Designing a nanobody against a DUF4143 domain-containing protein

A protein surface that mixes charged and hydrophobic side chains poses a double problem. A binder has to cover the hydrophobic patches closely while finding a partner for each polar group it takes away from water. The target here, a bacterial DUF4143 domain-containing protein, offered such a mixture. Nothing below was measured: every structure and every effect on binding is a prediction.

Target sequence: MISRYGKTNEKILSPKKVYVADLGIKNLFTGFRDKGSSFENYVYTKIKNKDPHYIYENGIEIDFITSDKTIIEVKYNSDFNAKQKALFESFSENEKIIIKNIHDIEMLNN

Starting nanobody sequence: QVQLQESGGGLVQAGGSLRLSCAASGSTISNKAAGWYRQAPGKEREFVAAIRSRGGTSYADSVKGRFTISRDNAKNTVYLQMNSLKPEDTAVYYCAVGKYFSSSADYWGQGTQVTVSS

Residues are numbered sequentially along each chain, without an antibody numbering scheme. Mutations always refer to the binder, and each candidate was built on the running best. The starting nanobody could not be placed on the target with confidence.

Candidate 1 combined R52Y and R54I in CDR2 with S102D in CDR3. Its predicted grip on the target loosened. The mutations removed two positive charges and added a negative one, but neither design had a reliable pose, so no contacts could explain the decline. The starting design was kept.

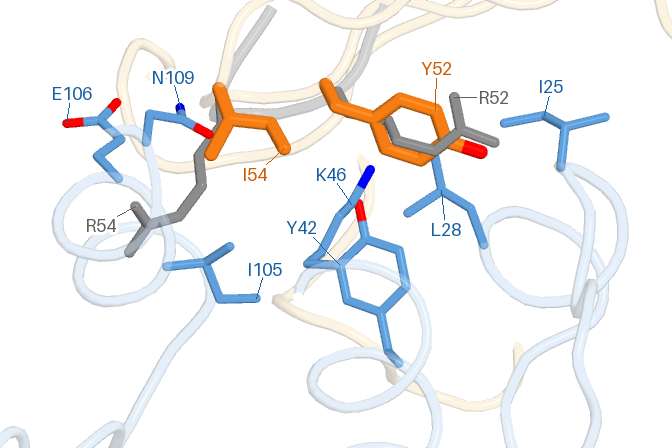
R54I and R52Y near target Y42, K46 and E106, with the old binder laid onto the new pose, old side chains in gray, new ones in orange and target residues in blue. In every panel, a dashed line is a polar contact in that particular model; a bond that most other predictions lack is treated as absent in the text.

Candidate 2 made one CDR3 mutation, F101L. With it, predicted binding came out stronger than for the starting design, and a credible pose emerged. The backbone of binder L101 hydrogen-bonded to the backbones of target K96 and I98, pairing with a strand, while its side chain lay against target I97 and M107. Leucine probably fitted this hydrophobic spot better than a rigid aromatic ring. F101L was carried forward.

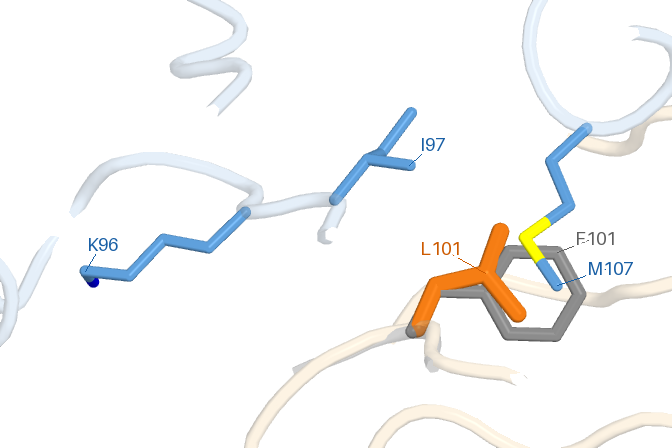
F101L beside target K96, I97 and M107.

Candidate 3 tested S103N in CDR3. When it was introduced into the running best, predicted binding was weakened. Asparagine preserved the serine's hydrogen bond to target D104, but binder L101 lost contact with target M107. The larger side chain may have nudged the loop out of its close fit. Serine stayed.

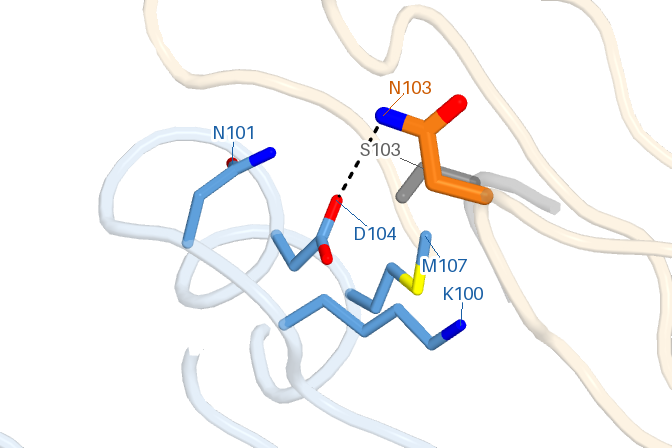
S103N among target K100, N101, D104 and M107.

Candidate 4 joined S58A in CDR2 to S103F and S104L in CDR3. The predicted effect was much weaker binding, with no dependable pose. All three serines had made hydrogen bonds: binder S58 to the backbone of target M107 and N109, S103 to target D104, and S104 to target K100. The nonpolar side chains could supply none of these, though no single mutation could be blamed. None was kept.

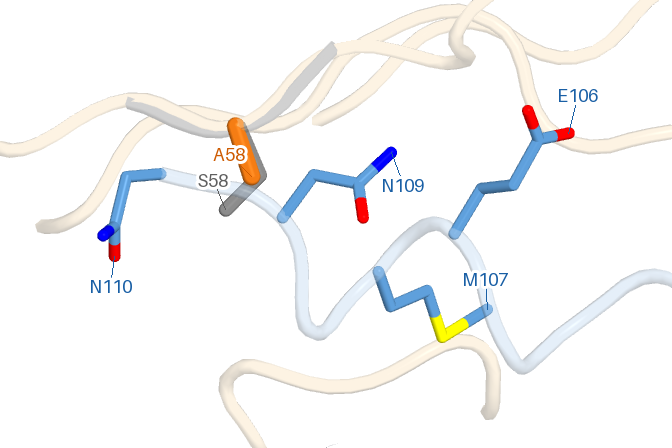
S58A near target E106, M107, N109 and N110, with the variant laid onto the earlier design's pose.

Candidate 5 carried R52N in CDR2 with Y100W and S102V in CDR3. We would have expected its binding to be far weaker than the running best's, and its placement was uncertain. Previously, binder R52 had rested on target E95 and S102 on target I98, while Y100 had covered target F88, E89, K96 and I98 and hydrogen-bonded to E89. Extra bulk on both sides of binder L101 might have disturbed the strand pairing. The set was dropped.

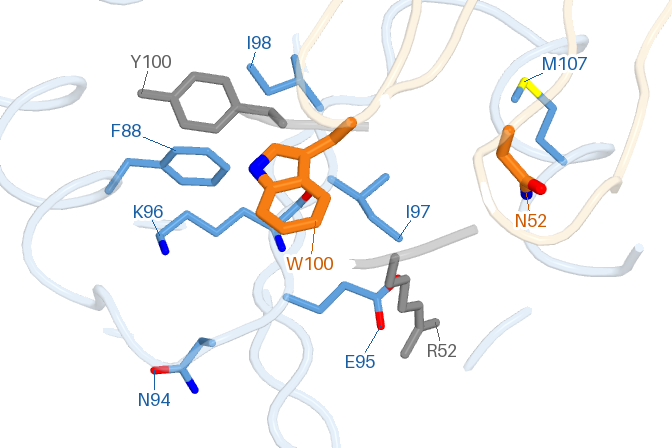
Y100W and R52N with target F88, E95, K96 and I98.

Candidate 6 changed only that CDR3 tyrosine, through Y100N. The modelled grip on the target tightened. Asparagine gave up the contact and hydrogen bond with target E89 but still touched F88, K96 and I98. Elsewhere, binder R52 formed a salt bridge with target E95, and framework E46 reached target H103. The smaller residue may have let the whole nanobody settle more favorably. Y100N joined the running best.

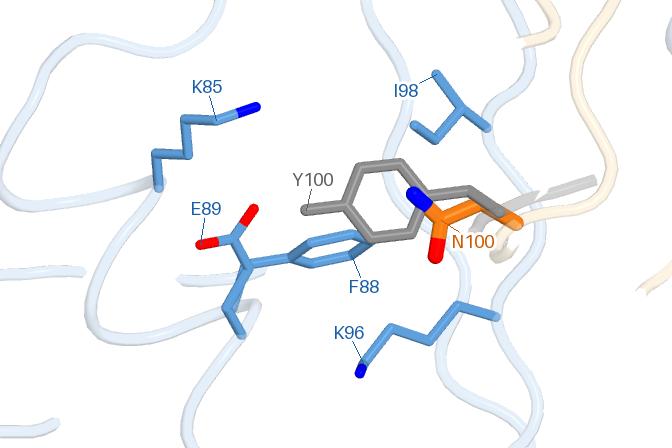
Y100N beside target F88, E89, K96 and I98.

Candidate 7 brought together R54H and T57S in CDR2 and S102M in CDR3. With these, computed binding came out far weaker than for the running best, and the pose became unreliable. Binder R54 had hydrogen-bonded to the backbone of target E93 and, through its own backbone, to E95. Binder T57 had only grazed target N109 and N110, and S102 had leaned on I98. Histidine's shorter reach or methionine's bulk could have been responsible. All three were discarded.

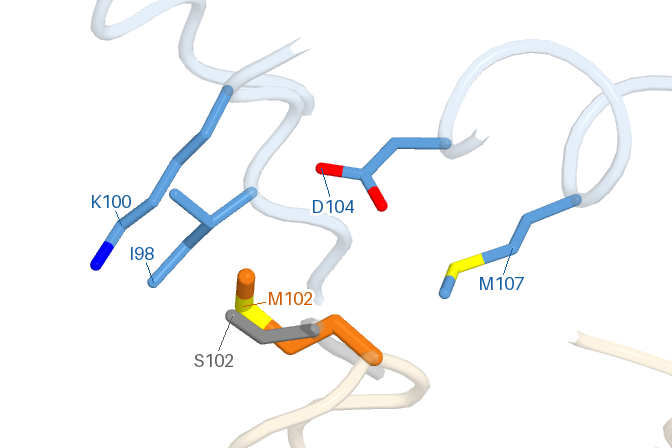
S102M with target I98, K100, D104 and M107.

Candidate 8 isolated S58I in CDR2. When it was introduced, predicted binding was greatly weakened and no pose could be trusted. Isoleucine had no hydroxyl to replace the serine's hydrogen bonds to the backbone of target M107 and N109. In this sequence background, its hydrophobic surface apparently did not compensate, and serine was retained.

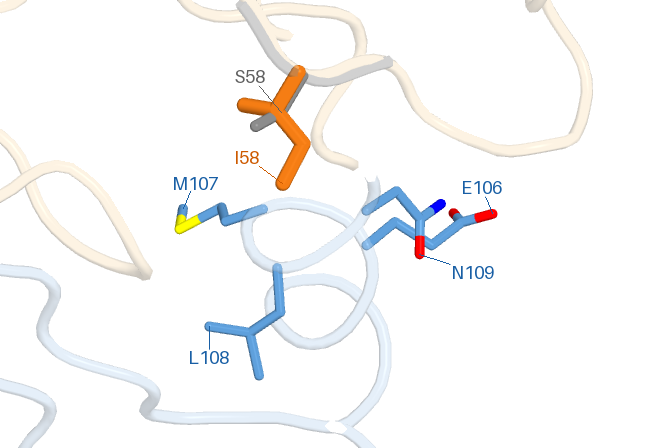
S58I near target E106, M107, L108 and N109, with the variant laid onto the earlier design's pose.

Candidate 9 combined R52L and R54K in CDR2 with S104D in CDR3. The predicted effect was stronger binding. Binder L52 still lay against target E95, without the salt bridge, and K54 preserved the arginine's contacts. Where serine had by now only brushed target K100, binder D104 packed against it and formed a salt bridge. Contacts from binder E46 to target H103 and binder S102 to target I98 lapsed. The new charge pair was a plausible source of the gain, but it was not tested apart from the other mutations. All three were carried forward.

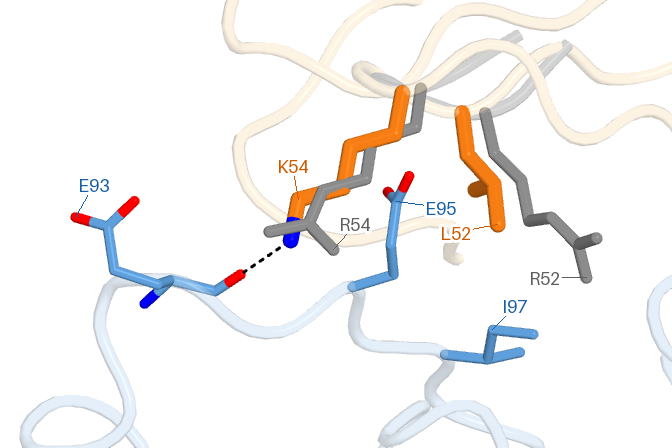
R54K and R52L beside target E93, E95 and I97.

Candidate 10 replaced the new CDR3 aspartate, through D104F. For this variant, expected binding was far weaker than the running best's, with no convincing pose. Phenylalanine could not form the salt bridge to target K100, and it put a large ring beside a charged group. This supported the value of an acidic partner there, although bulk may also have mattered. Aspartate stayed.

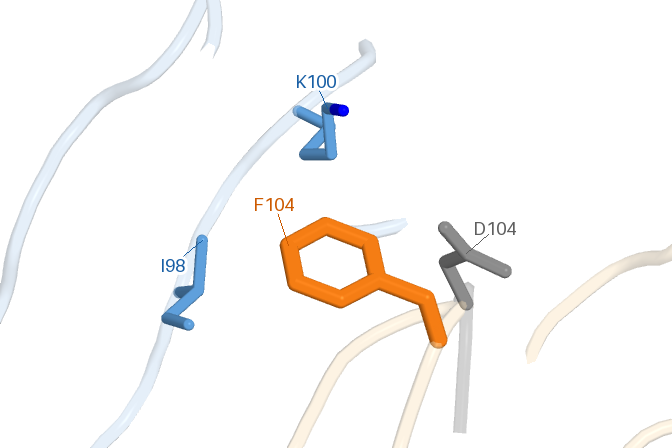
D104F next to target I98 and K100.

Candidate 11 carried S53G in CDR2 with L101R and S103P in CDR3. Its predicted grip loosened sharply, and its position on the target was left in doubt. Glycine removed the hydroxyl that had bonded to target E95, and proline the one that had bonded to target D104. Arginine put a charge where leucine had met target I97 and M107. Any of these could have been costly, and the set was rejected.

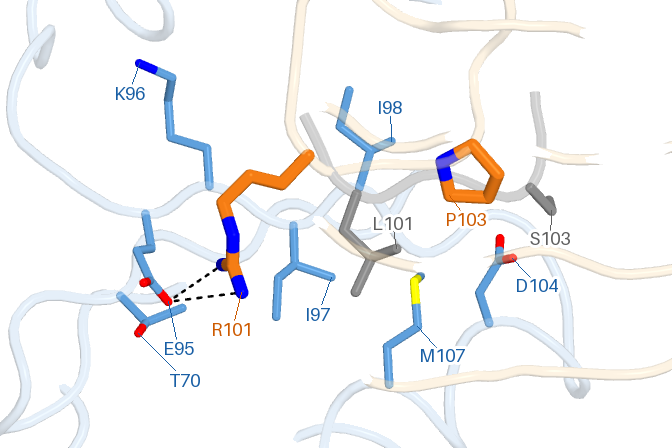
L101R and S103P with target I97, I98, D104 and M107.

Candidate 12 made the CDR2 mutation L52Y. With it, modelled binding came out far weaker than for the running best. Yet tyrosine kept the contact with target E95, reached I97 and hydrogen-bonded to the backbone of M107. Other contacts appeared too, including binder A60 against target E106, while binder K54 stopped packing against target E95. The contacts did not explain so large a decline, a reminder that extra contacts need not help. Leucine stayed.

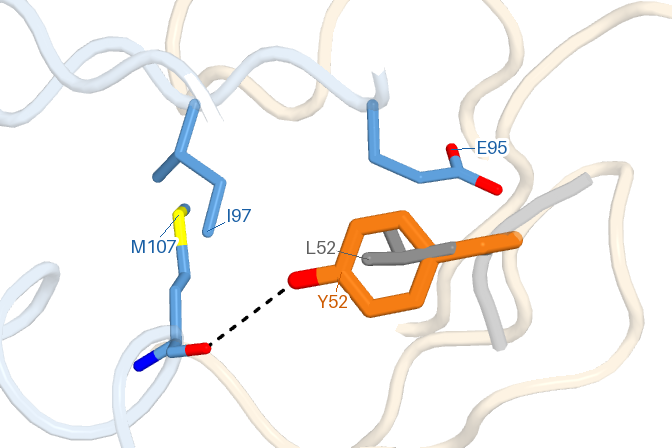
L52Y beside target E95, I97 and M107.

Candidate 13 joined S58R in CDR2 to L101V and S103N in CDR3. When these were introduced, predicted binding was severely weakened. Binder R58 kept the hydrogen bond to the backbone of target M107 and spread across L108, N109 and N110, while V101 retained leucine's contacts. However, binder N103 lost the hydrogen bond to target D104, and the S53 side chain lost its bond to target E95. S103N had already been unfavorable alone, so it may have contributed. None was kept.

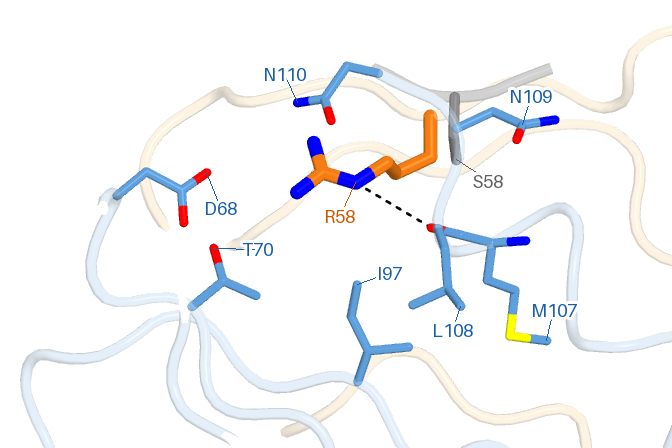
S58R near target M107, L108, N109 and N110.

Candidate 14 combined A33V in CDR1, S58I in CDR2 and N100E in CDR3. The computed effect was stronger binding. Binder V33 just reached target E95, where alanine had made no steady contact. Binder I58 gave up serine's hydrogen bond but packed against target M107 and N109. Binder E100 left target F88 while staying on K96 and I98. Binder A60 also met target E106, and S102 regained target I98. S58I had fared badly in candidate 8, so its effect seemed to depend on the surrounding sequence. All three were carried forward.

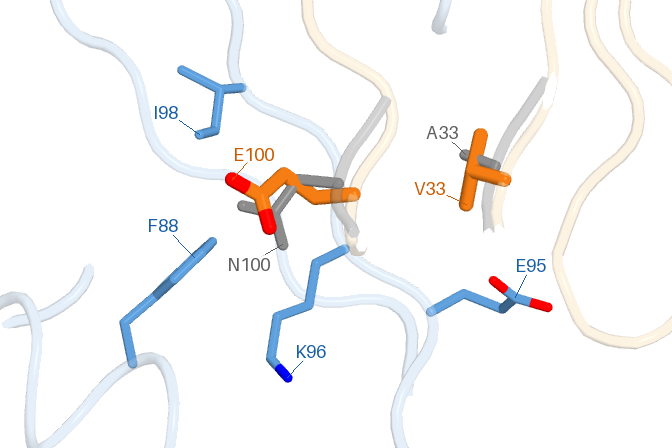
N100E and A33V with target F88, E95, K96 and I98.

Candidate 15 altered CDR3 with K99Y, L101Y and S103N. For this variant, predicted binding was much weaker than the running best's, and no reliable pose was found. Replacing binder K99 removed a salt bridge to target E89. Tyrosine at 101 restored an aromatic ring where leucine had outperformed phenylalanine, and asparagine at 103 repeated an unfavorable mutation. Their separate costs were unknown, and all were dropped.

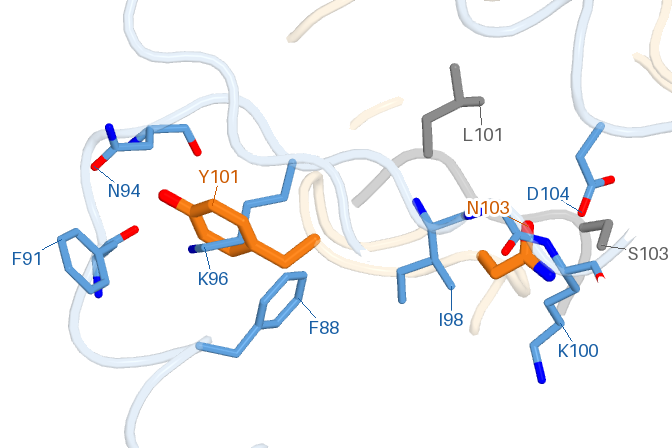
L101Y and S103N near target K96, I98, K100 and D104, with the variant laid onto the earlier design's pose.

Candidate 16 tested S103Y alone in CDR3. The computed grip on the target loosened greatly. Tyrosine lay against target D104 and M107 but lost serine's hydrogen bond to D104, and binder A60 came away from target E106. Taken with S103N, this suggested that the position needed small size as well as a hydrogen bond donor. Serine again stayed.

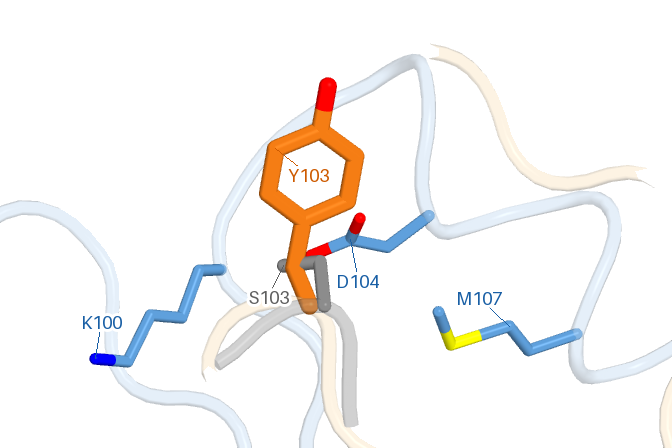
S103Y beside target K100, D104 and M107.

Candidate 17 carried L52F and I58V in CDR2 with E100Y in CDR3. With these, predicted binding came out about equal to the running best. Binder F52 added contact with target I97, V58 kept isoleucine's partners, and Y100 recovered target F88 and the hydrogen bond to E89. Binder K54 gained a salt bridge with target E93, but both S53 and K54 lost their hydrogen bonds to target E95. Gains and losses may have cancelled, and the running best stood.

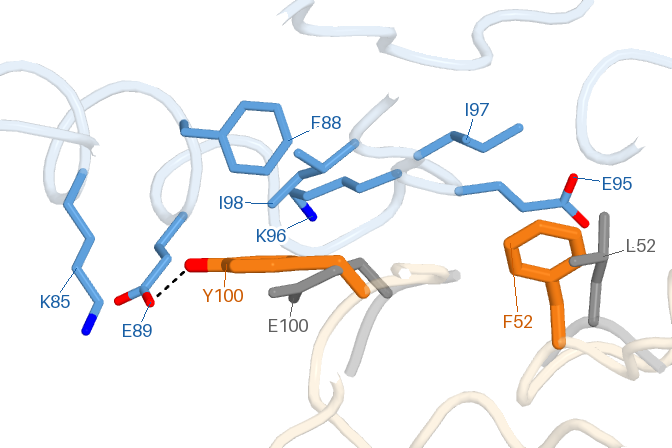
E100Y and L52F with target F88, E89, E95 and I97.

Candidate 18 made the CDR3 reversion E100N. When it was introduced, predicted binding was left essentially unchanged. Asparagine touched target K96 and I98, as glutamate had, and added F88. The negative charge therefore seemed dispensable, and the gain in candidate 14 more likely came from A33V, S58I or both. Glutamate was retained.

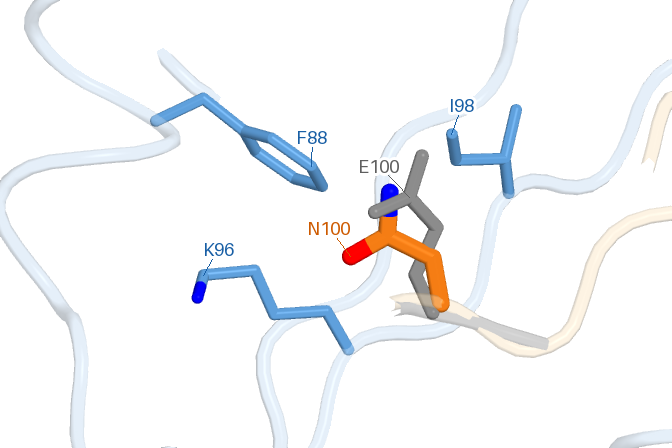
E100N beside target F88, K96 and I98.

The best design overall was candidate 14, which differed from the start by A33V, R52L, R54K, S58I, Y100E, F101L and S104D. It had a confidently modelled interface and was predicted to bind far better than the starting nanobody.

Final sequence: QVQLQESGGGLVQAGGSLRLSCAASGSTISNKVAGWYRQAPGKEREFVAAILSKGGTIYADSVKGRFTISRDNAKNTVYLQMNSLKPEDTAVYYCAVGKELSSDADYWGQGTQVTVSS

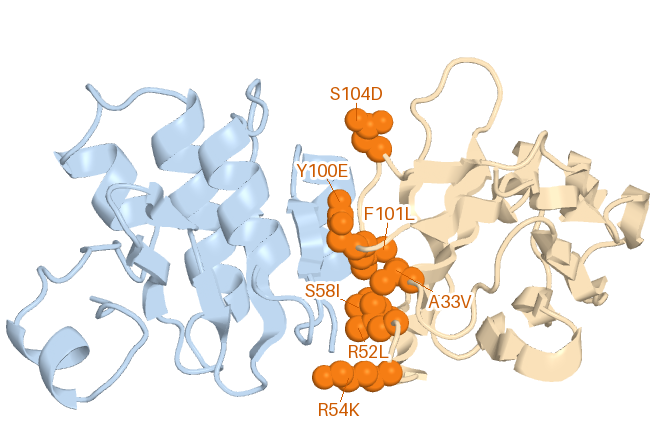
The whole final complex, with the target in pale blue, the binder in pale orange and side chains that differ from the start as orange spheres.

For this target, the predictions favored a CDR3 that paired backbone to backbone with the strand at target K96 and I98, with leucine at binder 101 covering target I97 and M107. Around that anchor they favored polar residues: asparagine or glutamate at 100, a small serine at 103 bonding to target D104, and aspartate at 104 facing target K100. Binder K99 paired with target E89 and S102 rested on target I98, though neither was varied alone.

In CDR2, the favored arrangement set L52, S53 and K54 against the target loop bearing E93 and E95. Binder I58 joined framework Y37 and F47 around target M107, while binder residues 59 to 61 met target E106 and N109. Isoleucine at 58 was favored only in the later sequence background.

The predictions argued against aromatic rings at binder 101, 103 and 104, tyrosine at 52, and even the modest enlargement of serine 103 to asparagine. They generally preferred compact side chains that preserved the strand pairing and its neighboring polar bonds over larger ones that merely touched more of the target.